Sequence variants of a minibinder against a Sutterella structural protein

The target was a structural protein from Sutterella, possibly a single domain of it: MTARGIRNNNPGNLRHGEAWLGLAPVQDDQNFCTFTEMHFGVRALLKTLRTYVEKRGCDTVRKIITRWAPENENDTDSYVLHVATACRRDPDEVLNFEADPLLYLDIAKAIARHECGVDAEAITDDAWEVGLKEAGL

The starting design was a minibinder of 76 residues: GLSPEVQRELQEKLDALAAEFDPETAQYIREEFEDGLAYALESNPGDPAAVTRYALRKLVTLRERGEKEAALKARQ

Backbone model:
């Protein structure tokens, strides 16, 4: 069966509670948002990351994932390591998102791979590019 | 945007909720509410009733998350 985040167009497995653009009119998954199109789910993931960096001072992979994954608490350290390794960054390296905004995309893709496994490969380059633009990045 | 009166009422509800928790949890609740309100305003331009409904729902959700966070800290 295809990963839940891919079926829901929600590659970050964002939980209900936020008033995101592009939420489907029917929300059949009781725990996680369903978006009408993948680029909306990509956008919401990227907007969340932007908020963490720009407003909440999360300037390392560790800080970002620690705030991102309180709901995935079985092993936050393992999640941190997965994303840091995928991005080829030390977990505690201070990142300069203003100088390299594509860091948002690198981190978002690593999150999607962690949440959705190999099924994250179904997310098209177009969905990533449109979602990035719609997040203002 | 929300009227000043609605903003004041939401702030009062947020303050009352945050006061139920330790300072670290309270700060988390405030930050998550502020972020969610910004998303709702962006997604619902010109519809303050929709934003207010989401904000009130968000406070309910944040109470639940705050209680979970407090329980985790009690184990430490």
């Amino acid at each position: 069966m295809t990963a839940r985040g891919i079926r829901n167009n929600n590659p970050g497995n964002l939980r209900h509670g936020e008033a995101w653009l592009g939420l489907a009119p029917v929300q059949d998954d009781q725990n996680f948002c369903t978006f009408t199109e993948m680029h909306f789910g990509v956008r919401a993931l990227l907007k969340t990351l932007r908020t963490y960096v720009e407003k909440r001072g999360c300037d390392t992979v560790r800080k970002i994932i620690t705030r991102w994954a309180p709901e995935n608490e079985n092993d936050t350290d393992s999640y941190v390591l997965h994303v840091a390794t995928a991005c080829r960054r030390d977990p505690d390296e201070v990142l300069n998102f203003e100088a390299d905004p594509l860091l948002y995309l690198d981190i978002a893709k690593a999150i999607a791979r962690h949440e959705c496994g190999v099924d994250a490969e179904a997310i098209t380059d177009d969905a990533w590019e449109v979602g990035l633009k719609e997040a203002g990045l | 945007g929300l009227s000043p009166e609605v903003q004041r009422e939401l702030q009062e509800k947020l303050d009352a909720l945050a006061a139920e928790f330790d300072p670290e949890t309270a700060q988390y609740i405030r930050e998550e509410f502020e972020d969610g309100l910004a998303y709702a305003l962006e997604s619902n331009p010109g519809d303050p009733a929709a934003v207010t409904r989401y904000a009130l729902r968000k406070l309910v959700t944040l109470r639940e998350r705050g209680e979970k966070e407090a329980a985790l800290k009690a184990r430490q």

All structures and binding effects here were computed rather than measured, and could be mistaken.

The first variant carried Tyr39Met and Ser43Trp in the binder's second helix. Tyr39 lay against target Glu18 and Trp20 and hydrogen-bonded to Thr51, while Ser43 bonded to the target backbone at Ala19 and Leu21. Introducing the pair sharply lowered predicted affinity, so the starting design remained the current lead. The variant could not be placed reliably on the target, perhaps because both hydrogen-bonding hydroxyls were gone.

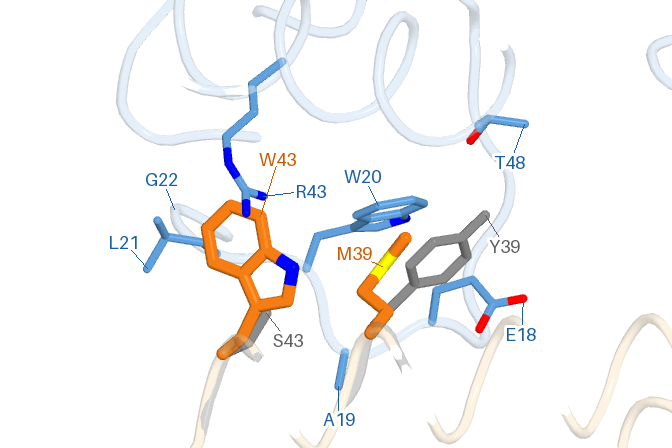
Tyr39Met and Ser43Trp are overlaid on the earlier pose, with old side chains gray, new ones orange and target residues, including Trp20 and Leu21, blue. The close-ups each come from a single predicted structure, whose polar contacts are dashed; the discussion ignores those that don't recur across predictions.

Next came Gly36Tyr in the second helix and Leu72Met in the third. Gly36 grazed target Glu18, and Leu72 had no consistent partner. This variant was predicted to bind far more weakly than the current lead. It had no dependable bound structure, though a large ring replacing glycine may have crowded the interface.

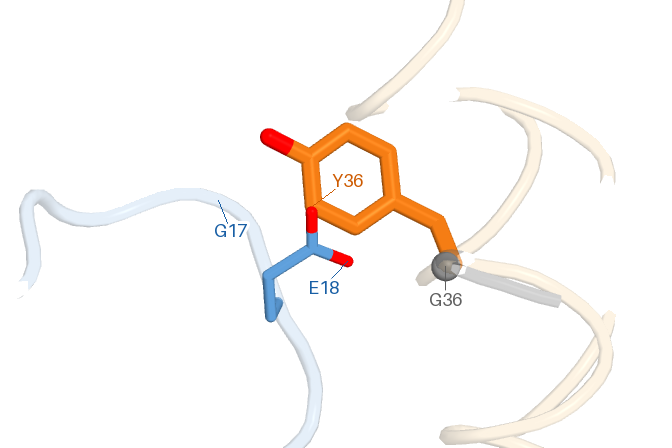
Gly36Tyr is overlaid on the earlier pose beside target Gly17 and Glu18.

Tyr39Trp enlarged the ring that met target Glu18, Trp20 and Thr51, while Leu72Arg added charge at an unengaged position. Swapping them in left a weaker predicted binder. Trp39 kept the hydrogen bond to target Thr51 and also reached Thr48, and Arg72 brushed target Glu71. These contacts did not explain the decline.

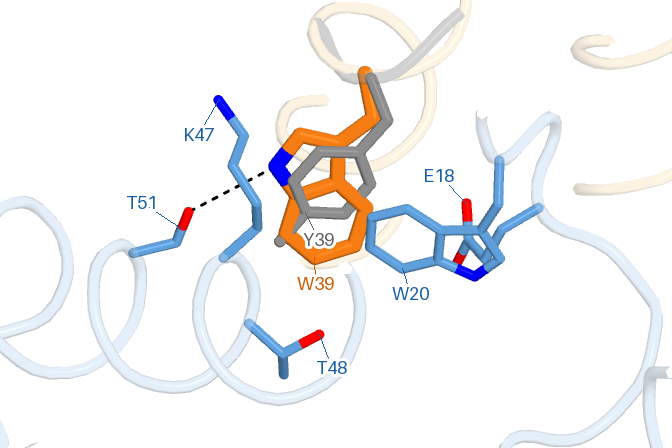
Tyr39Trp is shown with target Glu18, Trp20, Thr48 and Thr51.

Asp35Gly and Tyr54Arg followed. In the second helix, Asp35 touched target Thr51 and formed a salt bridge with Arg56; in the third, Tyr54 rested on target Ala19. Introducing these mutations greatly reduced computed affinity, and the binding arrangement became uncertain. Losing a salt bridge and loosening a helix with glycine were plausible causes, though the new arginine could also have contributed.

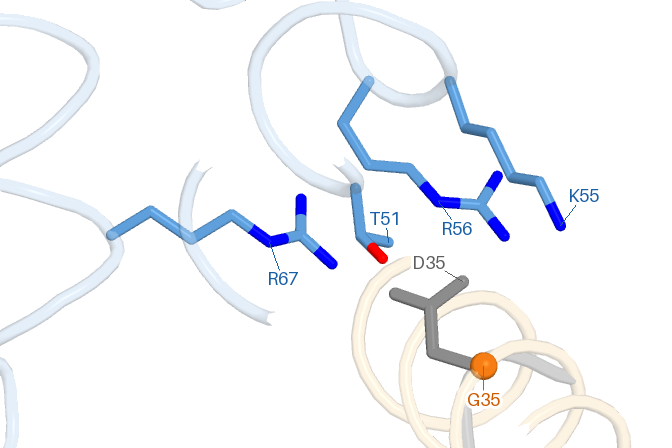
Asp35Gly is overlaid on the earlier pose near target Thr51, Lys55 and Arg56.

Ala40Ser and Tyr54Ala changed two residues facing target Ala19, which Ala40 skimmed from the second helix and Tyr54 leaned on from the third. The variant was a far stronger predicted binder and became the current lead. Binder Ser40 and Asn44 now hydrogen-bonded to the backbone of target Ala19, taking over from Ser43, and Ala54 nestled against target Glu18 and Ala19. Binder Glu31 and Glu34 gained salt bridges to target Arg56 and Lys55, respectively, and Glu32 no longer sat near the like charge of target Glu18. Less bulk and a new hydroxyl may together have let the helices seat better.

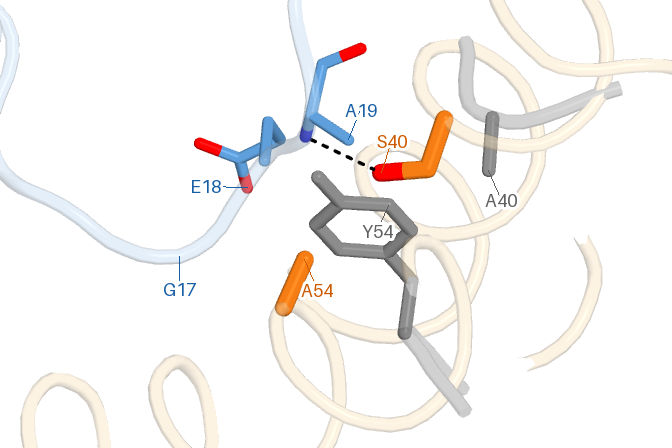
Tyr54Ala and Ala40Ser are shown with target Gly17, Glu18 and Ala19.

Ala54Gly removed the methyl group touching target Glu18 and Ala19, and Gln76Glu altered the binder's terminal residue, which hydrogen-bonded to target Glu73. Swapping these in weakened predicted binding. Gly54 only grazed target Gly17, Glu76 had no stable partner, and the third helix lost packing against target Arg15 and Gly17. Glycine probably left a gap, while the new acid may have been repelled by target Glu73.

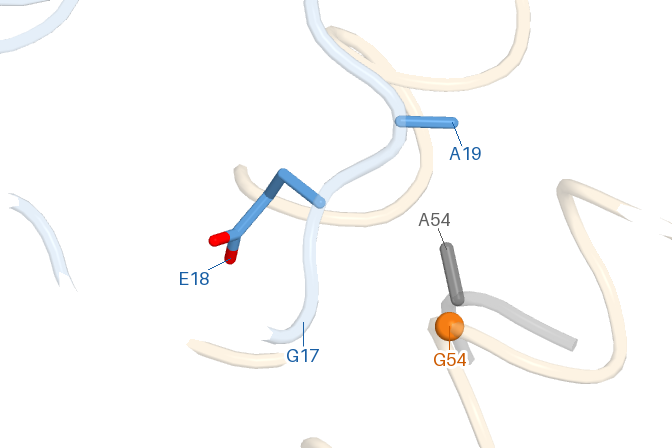
Ala54Gly is shown beside target Gly17, Glu18 and Ala19.

Glu34Ala and Glu42Arg replaced two acids on the second helix. Glu34 formed salt bridges with target Lys55 and Arg56, and Glu42 with target Lys47. Introducing both cut predicted affinity steeply, leaving no trustworthy model of the complex. A likely reason was that the helix had become less negative opposite a positive surface, with Arg42 facing target Arg43 and Lys47.

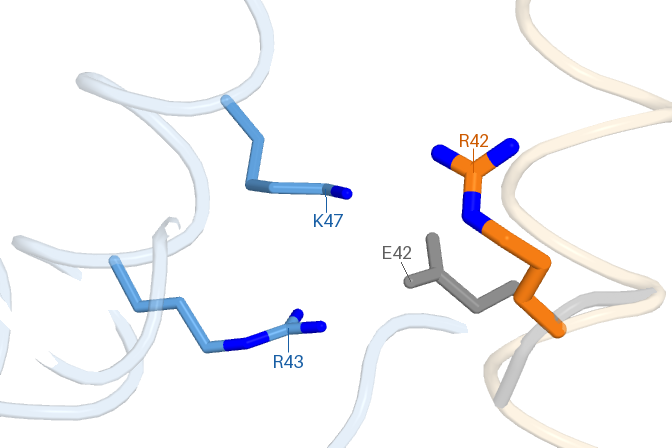
Glu42Arg is overlaid on the earlier pose near target Arg43 and Lys47.

Another variant combined Asp35Glu with Arg57Tyr. Asp35 touched target Thr51 and paired with Lys55 and Arg56, while Arg57, in the third helix, lay along target His16 and Gly17 and bonded to the backbone of Gln30. The result was expected to bind much more weakly than the current lead. Glu35 bridged to target Arg56 and Arg67, and both it and Glu34 lost their hold on target Lys55. Tyr57 kept only target His16. The longer acid may have disturbed the charge network, though the losses at position 57 could also have mattered.

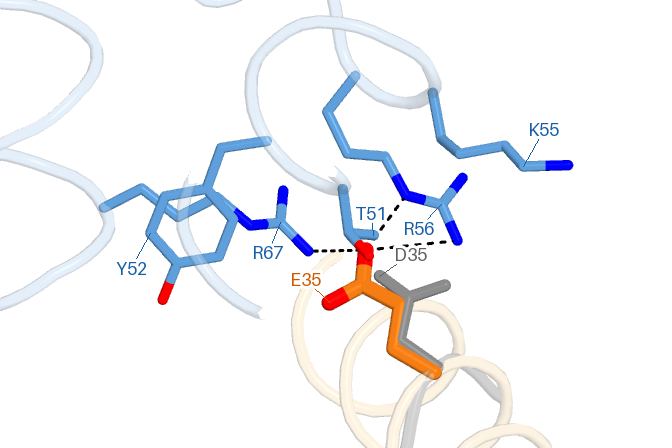
Asp35Glu is shown among target Thr51, Lys55, Arg56 and Arg67.

Ala54Leu enlarged the side chain against target Glu18 and Ala19, and Gln76Tyr replaced the hydrogen-bond partner of target Glu73. The swap left a weaker predicted binder. Leu54 additionally reached target Gly17, but Tyr76 only brushed target Glu73, Asn44 lost its bond to target Ala19, and Arg57 and Thr61 lost some packing. Leucine may have propped the binder away from this target loop.

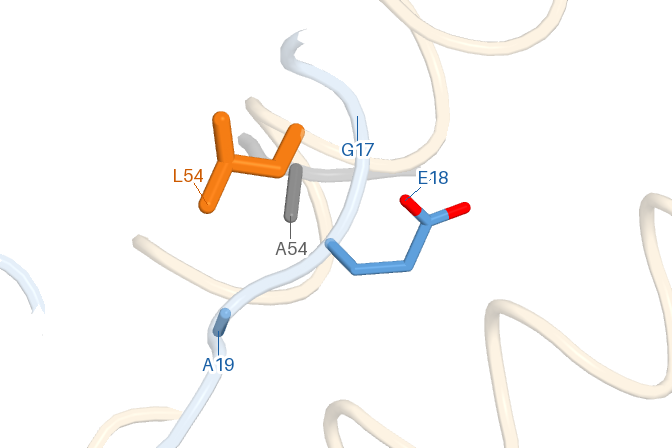
Ala54Leu is shown beside target Gly17, Glu18 and Ala19.

Arg65Leu and Lys68Ile made the third helix more hydrophobic. Arg65 rested on target Pro70, and Lys68 formed a salt bridge with target Glu71 while sitting near the like charge of Arg15. Introducing the mutations lowered modelled affinity by a wide margin. No reliable placement emerged, but the binder may have needed some positive charge opposite target Glu71.

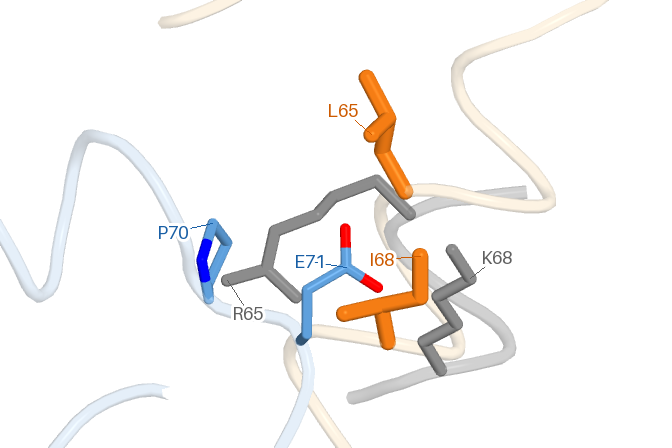
Arg65Leu and Lys68Ile are overlaid on the earlier pose near target Pro70 and Glu71.

Glu34Trp replaced an acid paired with target Lys55 and Arg56, and Arg75Ser shortened a third-helix residue that skimmed target Asn72. This variant was predicted to bind about as well as the current lead and was not kept. Neither new residue held a lasting contact. The Glu34 salt bridges therefore looked dispensable, casting suspicion on Glu42Arg in the earlier pairing with Glu34Ala.

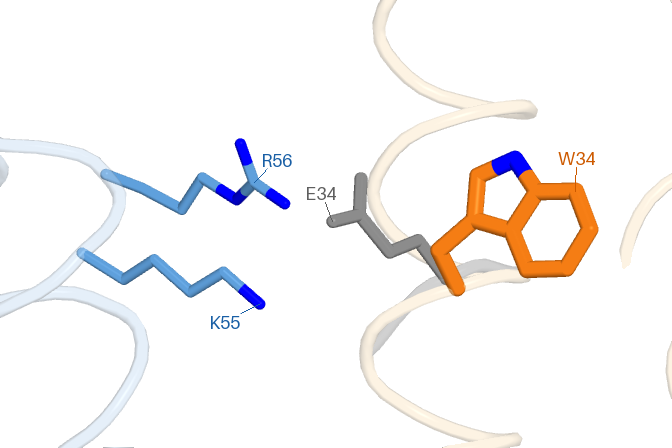
Glu34Trp is shown with target Lys55 and Arg56.

Ser43Asp came with Arg57Gln. Ser43 touched target Leu21 and bonded to its backbone, while Arg57 contacted target His16, Gly17 and Gln30. Swapping in the pair gave a stronger predicted binder, which became the current lead. Asp43 preserved the Leu21 contacts, met target Trp20 and formed a salt bridge with target Arg43. Gln57 stayed against target His16 and Gly17 but gave up the bond to Gln30. The gain plausibly came from aspartate adding a complementary charge while still hydrogen-bonding, although it was not tested alone.

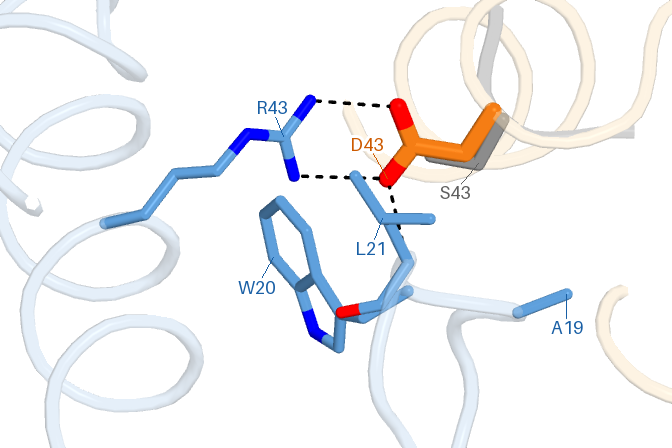
Ser43Asp is shown with target Trp20, Leu21 and Arg43.

Tyr28Phe removed a hydroxyl from a second-helix ring lying on target Arg67, and Glu69Arg reversed a third-helix charge at the fringe of target Pro70 and Glu71. Introducing them left predicted affinity about the same, and the current lead stood. Both new residues settled against target Pro70, while Lys68 traded its salt bridge with target Glu71 for simple packing. Small gains and losses may have cancelled.

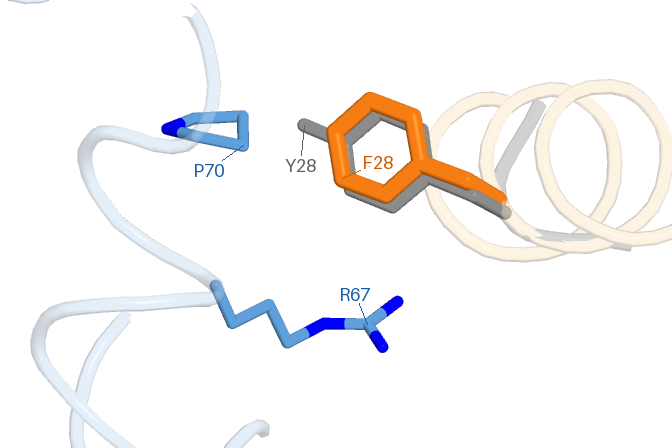
Tyr28Phe is shown with target Arg67 and Pro70.

Gln57Arg was then paired with Arg65Gln. Gln57 lay along target His16 and Gly17, and Arg65, close to target Arg15, touched Pro70 and now bridged to Glu71. The variant was a roughly equal predicted binder and was set aside. Arg57 regained the backbone bond to target Gln30 and Gln65 bonded to the backbone of target Pro70, but the salt bridges to Glu71 disappeared. The new hydrogen bonds may have compensated.

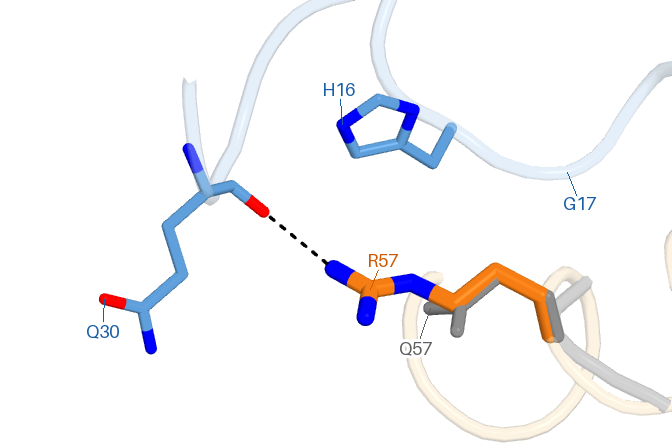
Gln57Arg is shown with target His16, Gly17 and Gln30.

Glu69Val and Leu72Ala changed third-helix residues that only skirted the target stretch from Pro70 to Glu73. Swapping them in left predicted binding essentially level, and neither was carried forward. Val69 rested on target Pro70, Ala72 remained peripheral, and Lys68 again exchanged its salt bridge for packing. This edge of the interface seemed tolerant of substitution.

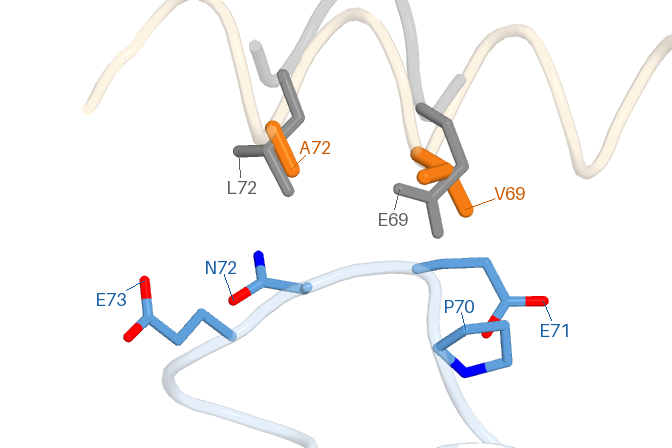
Leu72Ala and Glu69Val are shown with target Pro70, Glu71, Asn72 and Glu73.

Tyr28Asp replaced the ring on target Arg67, and Asp43Met replaced the acid engaging target Trp20, Leu21 and Arg43. Introducing the pair lowered predicted affinity. Asp28 found no steady partner, and Met43 retained the packing but neither the backbone hydrogen bond nor the salt bridge. Hydrophobic contact alone was probably insufficient there, though losing the ring may have shared the blame.

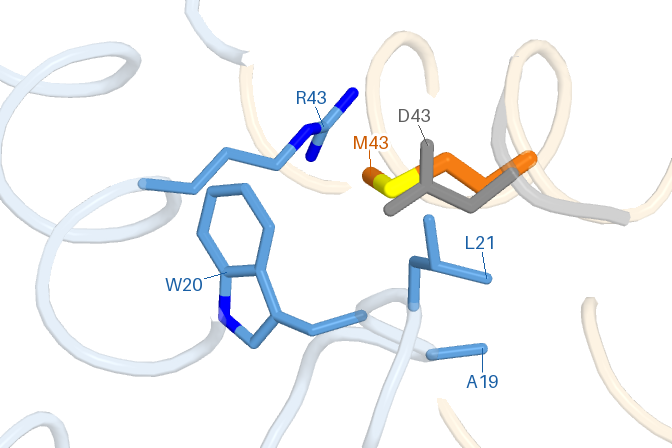
Asp43Met is shown with target Trp20, Leu21 and Arg43.

The best design overall carried Ala40Ser, Ser43Asp, Tyr54Ala and Arg57Gln, and was predicted to bind far better than the start, with a confidently modelled interface: GLSPEVQRELQEKLDALAAEFDPETAQYIREEFEDGLAYSLEDNPGDPAAVTRAALQKLVTLRERGEKEAALKARQ

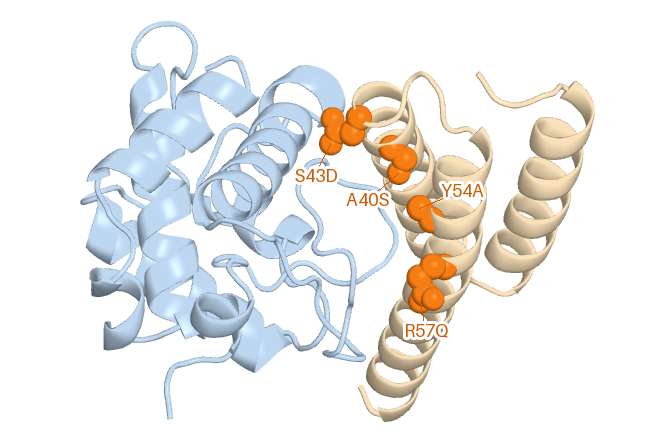
The final complex is shown with the target pale blue, the binder pale orange and the side chains that differ from the start as orange spheres.

The predictions favored an acidic second helix facing the target's basic residues. Binder Glu31, Glu32 and Asp35 met the target cluster of Lys55, Arg56 and Arg67, while Glu42 paired with target Lys47 and Asp43 with target Arg43. Along the target loop from Arg15 to Leu21, they favored close fit and backbone hydrogen bonds: tyrosine at binder position 39, small polar residues at 40, 43 and 44, alanine at 54, glutamine or arginine at 57, and threonine at 61. Binder Lys58 complemented target Glu18, and long polar or basic residues at 65 and 68 suited target Pro70 and Glu71.

Because mutations came in pairs, individual preferences remained inferences. With that caveat, the predictions argued against bulk at binder position 36, glycine or a longer acid at 35, positive charge at 42, large hydrophobic residues at 43, glycine or large side chains at 54, and making both 65 and 68 hydrophobic. Positions 34, 69, 72 and 75 appeared to leave more room for variation.